The target is an ArsR/SmtB family transcription factor from Streptomyces.

Target sequence: MKNEHPSCVVIQYAARGTVPDEQLTVRDLHHRLMALTSPARMELCRHLLGEPITTSELAARLGSSEPQVSRSLRILREAGLVRSTRDGKLVRHRLATDVIRRLGHDVLATVGR

Starting minibinder: MSEEEAIKIIQNFKRGSINFLTPLIDARNKKDDDDDDDDEEEELEKALEEFMITLEKWVEYVLSD

Predicted complex (target, then binder):
């Protein structure tokens, strides 16, 4: 009944993580939630609540290297928890608070179907 | 909430995610044509409740002080 998405064969060709509709929803949620399982990423999120901030400033505030912060930002961005904006040479990051506020609802909606 | 409490929240969240999401994925792969084991469904419901409590604490810590 929910066969609107391509099979695993399409994943081979497109290099995308495509799964069945219900498994896709659970797997997307799992991916997002696993981004939350790091104390370093948790603290990074708190520093993103204010005005958009650069990778260098985040690294300075966290006492972490820029590569480590950049990797954490990528994980959070791929999970939909961080949004980044380019302004010339600078990239500024902010927390997707709307996504974070509805995480509980997303979990319940996924479990309920 | 203190940073030490936040670290405990993360530890519980990671454990709850493993205990909750893996059984949820497995249950979704099974057909619902049989009666479920009551003990396993009860364990999943407990894991979900504990996970939701931990997640809400995580959200509160991140979004506020």
């Amino acid at each position: 009944m929910k066969n609107e998405h391509p099979s695993c064969v399409v994943i081979q060709y497109a290099a995308r993580g495509t799964v069945p509709d219900e498994q896709l929803t659970v797997r997307d949620l799992h991916h997002r939630l696993m981004a939350l399982t790091s104390p370093a990423r948790m603290e990074l999120c708190r520093h993103l609540l204010g005005e958009p901030i650069t990778t260098s400033e985040l690294a300075a505030r966290l006492g972490s290297s820029e590569p480590q912060v950049s990797r954490s930002l990528r994980i959070l961005r791929e999970a939909g928890l961080v949004r980044s904006t380019r302004d010339g040479k600078l990239v500024r990051h902010r927390l997707a608070t709307d996504v974070i506020r509805r995480l509980g609802h997303d979990v319940l909606a996924t479990v309920g179907r | 909430m203190s940073e030490e409490e936040a670290i405990k929240i993360i530890q519980n969240f990671k454990r709850g995610s493993i205990n909750f999401l893996t059984p949820l994925i497995d249950a979704r792969n099974k057909k619902d044509d049989d009666d479920d084991d009551d003990d396993e469904e009860e364990e999943l419901e407990k894991a979900l409740e504990e996970f939701m409590i931990t997640l809400e604490k995580w959200v509160e810590y991140v979004l506020s002080d």

Every structure here, and every verdict on whether binding rises, falls or holds, is computed rather than measured.

Trial 1 applies p.Glu3Gln and p.Leu63Glu to the starting binder, our working design. Glu3 has no lasting target contact, while Leu63 rests against the target's Ile100 and Arg101. The modeled complex suggests that the pair loosens binding. The variant has no reliable placement, perhaps because a charged glutamate suits Ile100 poorly.

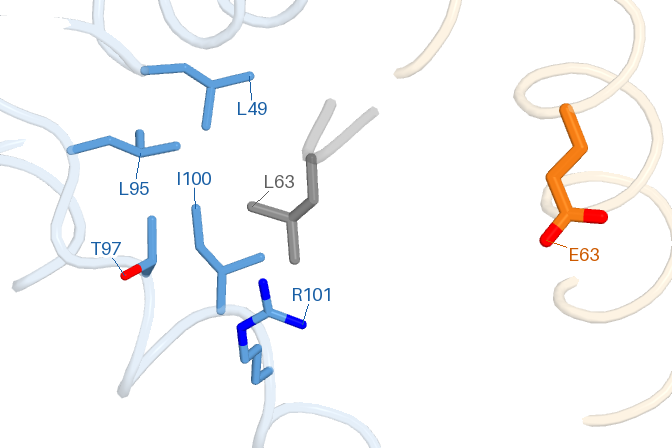
p.Leu63Glu, overlaid on the earlier pose near Ile100 and Arg101, with the old side chain gray, the new one orange and target residues blue. Throughout, dashed lines are the polar contacts of just the one model drawn; the discussion ignores those that don't recur across predictions.

Trial 2 combines p.Leu24Gly, at a residue touching the target's Val111, with p.Leu63Phe, beside its Ile100. The variant shows reduced predicted binding, and its position is uncertain. Glycine removes a side chain and can destabilize a helix, while phenylalanine may be too bulky.

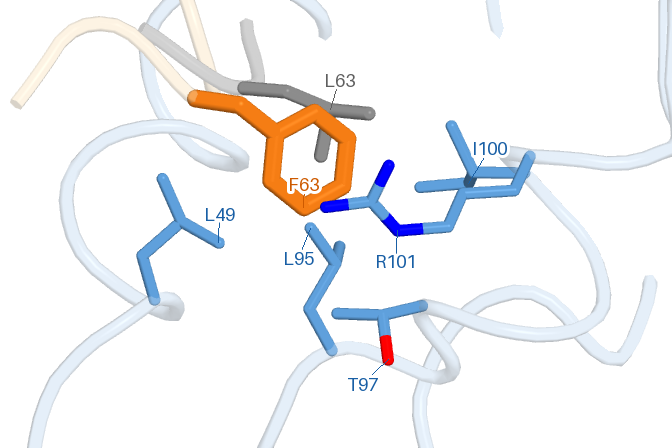
p.Leu63Phe with the target's Thr97, Ile100 and Arg101.

Trial 3 makes p.Ile10Leu and p.Phe20Asn. Ile10 lies against the target's Thr37, Ser38, Pro39 and Met42, and Phe20 against its Val107 and Val111. Probably, the pair leaves the modeled binder holding less tightly. No convincing pose emerges. Asparagine is a poor partner for valines, and leucine's different branching could also matter.

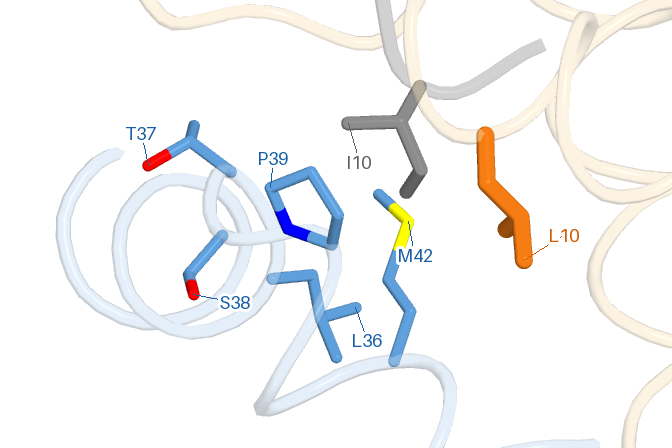
p.Ile10Leu with the target's Thr37, Ser38, Pro39 and Met42.

Trial 4 tries p.Phe20Tyr, beside those same valines, and p.Asp65Glu, at the binder's tip, which grazes the target's Arg46. The model suggests essentially no change in binding, so neither is kept. Tyr20 makes no steady contact, and Glu65 only brushes the target's Arg46 and Leu49. Phe20's packing appears dispensable, at least when a ring remains.

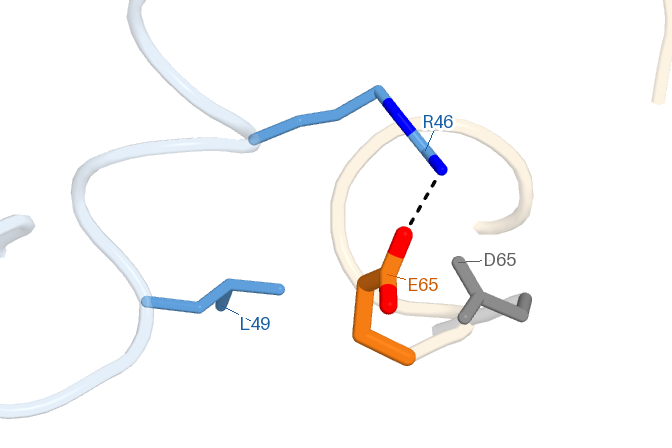
p.Asp65Glu with the target's Arg46 and Leu49.

Trial 5 pairs p.Leu24Met, next to the target's Val111, with p.Tyr61Trp. Tyr61 lies along the target's Met42, Glu43 and Arg46, hydrogen bonding to Glu43 and, through its backbone, to Arg46. Predicted binding is about the same, and the working design stands. Met24 still meets Val111, and Trp61 keeps Met42 and Arg46 but loses Glu43. Nearby, the binder's Trp58 drops a hydrogen bond to the target's Leu36 backbone. A broad ring at 61 may matter more than tyrosine's hydroxyl.

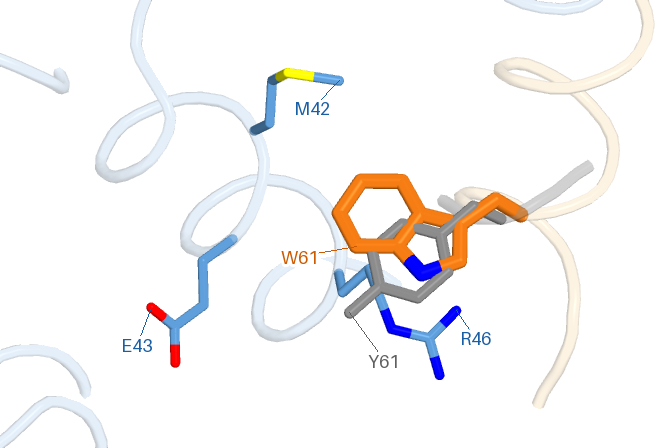
p.Tyr61Trp with the target's Met42, Glu43 and Arg46.

Trial 6 introduces p.Ala6His, p.Leu63Gln and p.Ser64Trp. Ala6 skims the target's Met42, Leu63 covers its Ile100, and Ser64 makes a backbone hydrogen bond to its Arg46. Binding is probably weaker in the model, which cannot place the variant reliably. Losing leucine's nonpolar surface is a plausible cause, as is crowding from the new rings.

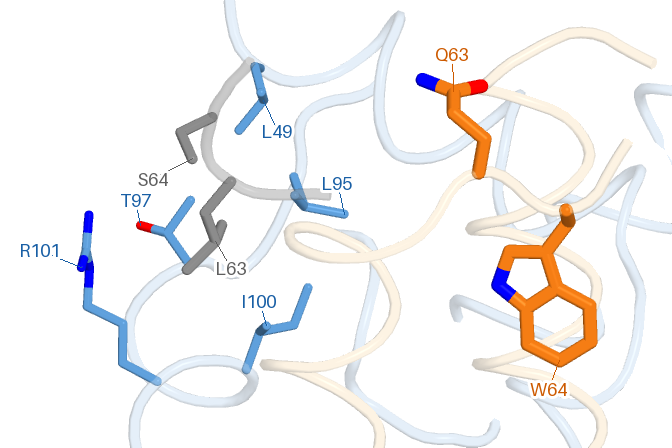
p.Leu63Gln and p.Ser64Trp, overlaid on the earlier pose near the target's Leu49, Ile100 and Arg101.

Trial 7 makes p.Ser17Gly and p.Phe51Arg. Ser17 hardly reaches the target's Met34, whereas Phe51 sits on its Leu33 and Val107. The modeled complex suggests looser binding, with no settled pose. Arginine would bring charge into a greasy patch, and glycine may weaken the first helix.

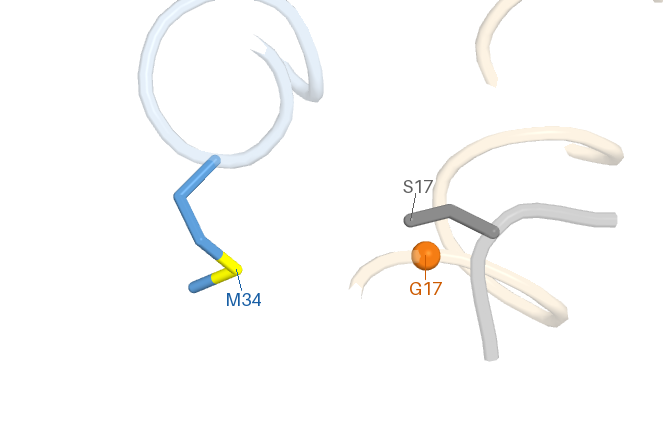
p.Ser17Gly with the target's Met34.

Trial 8 combines p.Phe51Leu, over the target's Leu33 and Val107, with p.Val59Gln, at a residue resting on its Ile100. The variant shows greatly improved predicted binding and becomes the working design. Leu51 keeps only Val107, while Gln59 hydrogen bonds to the Ile100 backbone. The binder's Glu45 gains a salt bridge to the target's Arg113, and its Trp58 reaches the target's Cys45, although the backbone bonds from binder positions 61 and 64 to Arg46 disappear. A smaller side chain and a new polar anchor may let the second helix settle better, but neither mutation can be credited alone.

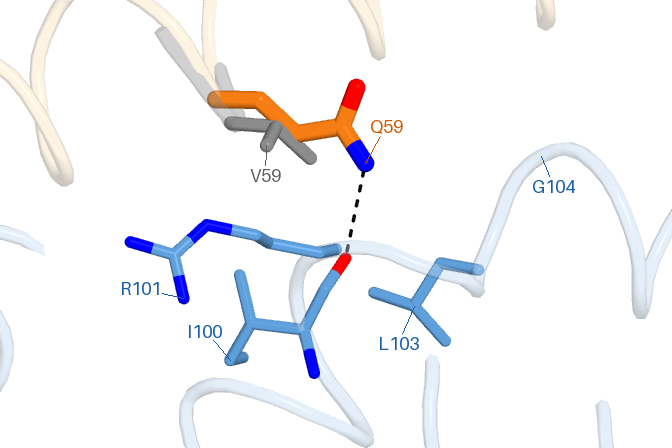
p.Val59Gln with the target's Ile100, Arg101, Leu103 and Gly104.

Trial 9 applies p.Glu60Asp, p.Tyr61Thr and p.Val62Ile. Glu60 has no regular partner, Tyr61 spans the target's Met42, Glu43 and Arg46, and Val62 meets its Cys45 and Arg46. Probably, the trio leaves the modeled binder holding far less tightly. The pose is unresolved. Threonine cannot cover the same surface as a ring, and both it and aspartate are poor helix formers.

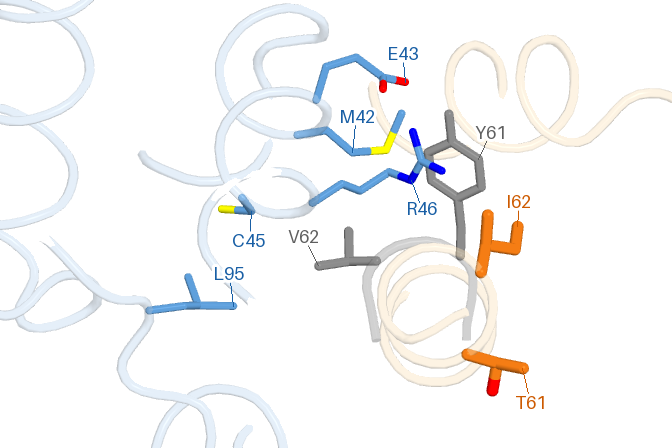
p.Val62Ile and p.Tyr61Thr, overlaid on the earlier pose near the target's Met42, Glu43, Cys45 and Arg46.

Trial 10 makes p.Ser17Tyr, p.Trp58Ala and p.Gln59Val. Ser17 now touches the target's Leu33. Trp58 contacts its Leu36, Met42, Cys45 and Ile100, and Gln59 bonds to that isoleucine's backbone. The model suggests much looser binding and finds no dependable placement. Alanine likely leaves a hollow, valine's side chain cannot hydrogen bond, and tyrosine may crowd Leu33.

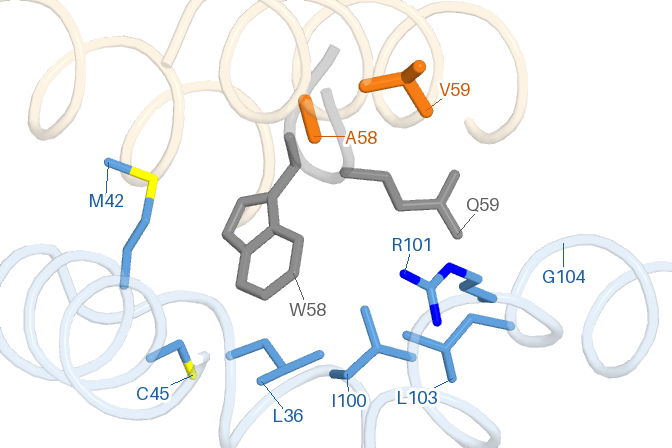
p.Trp58Ala and p.Gln59Val, overlaid on the earlier pose near the target's Leu36, Met42, Cys45 and Ile100.

Trial 11 brings p.Phe20Gln, p.Leu21Ala and p.Leu51Gln. Phe20 and Leu51 share the target's Val107, Phe20 also meets its Val111, and Leu21 lies on its Leu29, His30 and Leu33. The variant shows sharply reduced predicted binding, without a trustworthy pose. Together, these mutations presumably strip too much nonpolar surface from one patch.

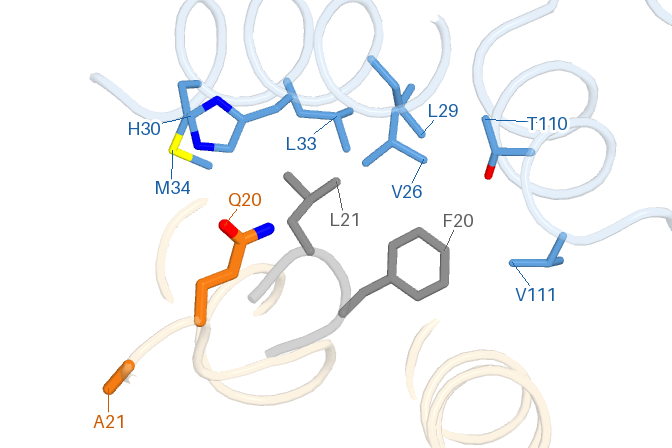
p.Phe20Gln and p.Leu21Ala, overlaid on the earlier pose near the target's Leu29, His30, Leu33 and Val111.

Trial 12 pairs p.Ala6Met with p.Tyr61Met. Ala6 grazes the target's Met42 and Glu43, which Tyr61 contacts along with Arg46. Modeled binding is probably much weaker, and the placement is unclear. Flexible methionine may be a poor substitute for a flat ring, though added bulk at position 6 could contribute.

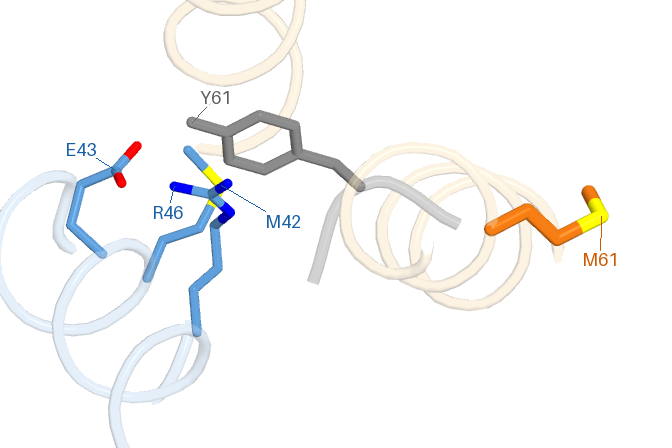
p.Tyr61Met, overlaid on the earlier pose near the target's Met42, Glu43 and Arg46.

Trial 13 tries p.Trp58Leu and p.Tyr61Val, replacing two rings that share the target's Met42. Trp58 also hydrogen bonds to the target's Leu36 backbone, and Tyr61 to its Glu43. The modeled complex suggests far looser binding, with no firm pose. This fits the earlier losses of a ring at 61, and says little about Leu58 by itself.

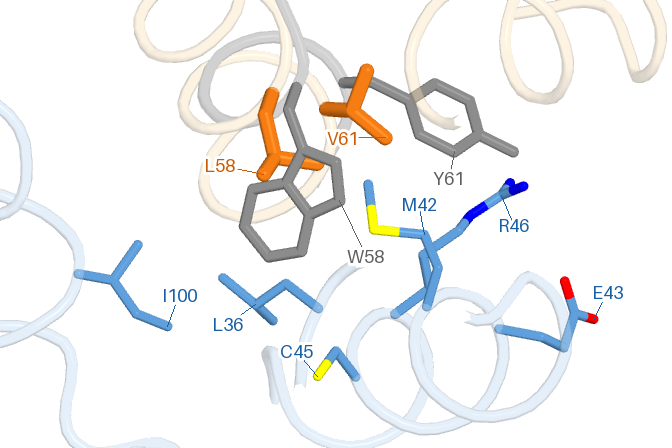
p.Trp58Leu and p.Tyr61Val with the target's Leu36, Met42, Glu43 and Arg46.

Trial 14 combines p.Phe20Val, p.Leu48Phe and p.Tyr61Asp. The old residues touch the target's Val107 and Val111, its Leu108, and its Met42, Glu43 and Arg46, respectively. Predicted binding falls steeply, and the variant cannot be placed with confidence. Aspartate removes the ring and puts negative charge near Glu43, a likely problem, though the other mutations may add to it.

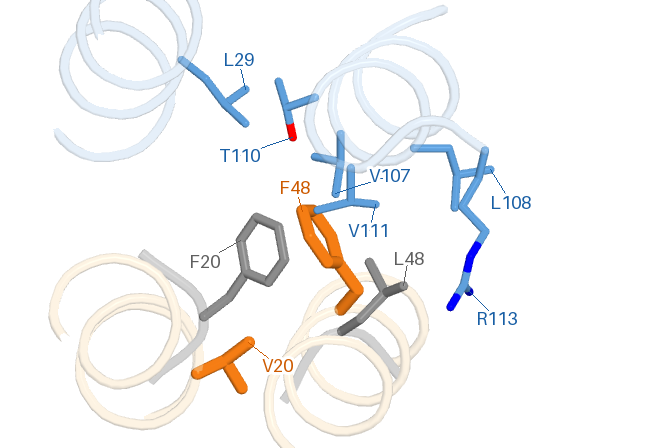
p.Leu48Phe and p.Phe20Val, overlaid on the earlier pose near the target's Val107, Leu108 and Val111.

Trial 15 makes p.Arg28His and p.Ser64Leu. Arg28 leans on the target's Val26 and hydrogen bonds to its Thr110 backbone, while Ser64 just brushes its Leu49. Probably, the pair leaves the modeled binder holding much less tightly. No clear pose results, and the old contacts do not reveal which mutation is responsible.

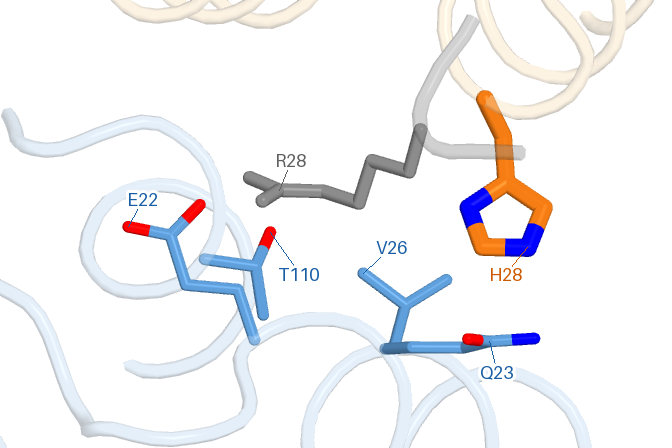
p.Arg28His, overlaid on the earlier pose near the target's Glu22, Gln23, Val26 and Thr110.

Trial 16 applies p.Ile18Glu, p.Glu45Gln and p.Leu63Ser. Ile18 touches the target's Met34, Glu45 pairs with its Arg113, and Leu63 rests on its Ile100. The model suggests far weaker binding and leaves the pose in doubt. Giving up nonpolar contacts and a salt bridge together is the likely reason.

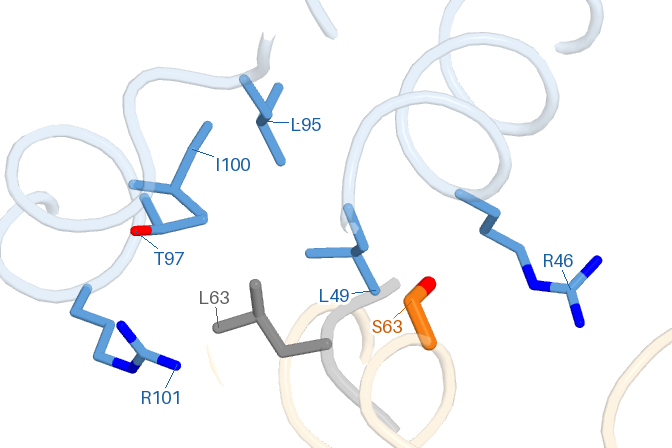
p.Leu63Ser, overlaid on the earlier pose near the target's Thr97, Ile100 and Arg101.

Trial 17 introduces p.Ile10Val, p.Arg28Gln and p.Trp58Leu. Ile10 sits on the target's Thr37, Ser38, Pro39 and Met42, and Arg28 engages its Val26 and Thr110. Trp58 lies among its Leu36, Met42, Cys45 and Ile100. The variant shows improved predicted binding and becomes the working design.

Val10 keeps the same partners, Gln28 only grazes Val26, and Leu58 retains Leu36 and Met42 without tryptophan's hydrogen bond. The binder's Ile7 and Val62 pick up the target's Pro39 and Met42, respectively, though Val62 leaves Cys45. Tyr61 trades its Glu43 bond for the backbone bond to Arg46. Smaller side chains may allow a snugger fit around Met42, although no mutation is isolated. Since Leu58 is tolerated here, p.Tyr61Val becomes the likelier cause of the drop in trial 13.

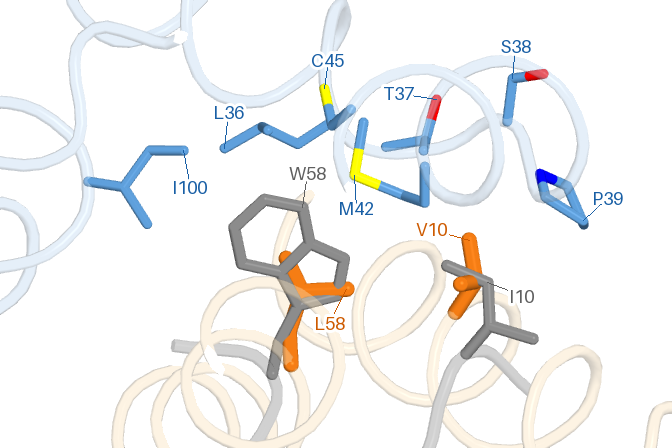
p.Ile10Val and p.Trp58Leu with the target's Leu36, Thr37, Pro39 and Met42.

The best design overall carries p.Ile10Val, p.Arg28Gln, p.Phe51Leu, p.Trp58Leu and p.Val59Gln. It has a confidently modeled interface and is predicted to bind far better than the start.

Final sequence: MSEEEAIKIVQNFKRGSINFLTPLIDAQNKKDDDDDDDDEEEELEKALEELMITLEKLQEYVLSD

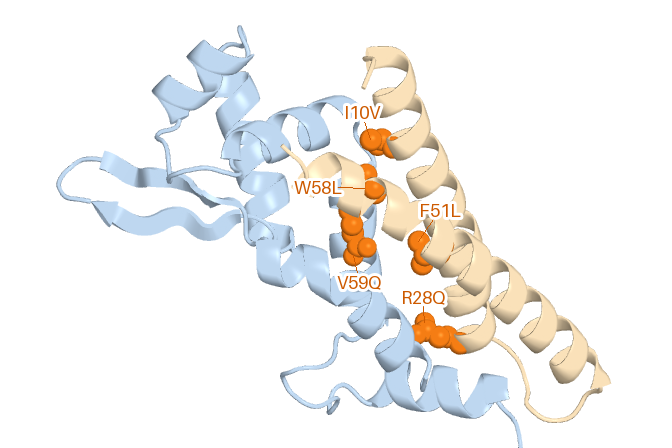
The final complex, with the target pale blue, the binder pale orange and the side chains that differ from the start shown as orange spheres.

For this target, the predictions favor two helices presenting a largely nonpolar face. On the first, binder residues Ile7, Val10 and Phe13 cover the target's Leu33 and its stretch from Leu36 to Met42, while Phe20, Leu21 and Leu24 meet its Val26, His30, Leu33, Val107 and Val111. On the second, Leu48, Leu51, Met52 and Leu55 line the target's helix from Leu103 to Leu108, and Leu58 and Val62 lie against its Met42.

Bigger is not always better: the favored design has valine at binder position 10 and leucine at 51 and 58. The predictions also favor an aromatic ring at 61, beside the target's Met42 and Arg46, and leucine at 63, against its Ile100. Polar residues fit where they have partners, as Gln59 does with the target's Ile100 backbone and Glu45 with its Arg113.

The changes to avoid, all tested only in combination, are losing the ring at 20 or 61, replacing Leu63, putting polar or charged side chains at 51, shrinking 58 to alanine, and placing glycine in the first helix.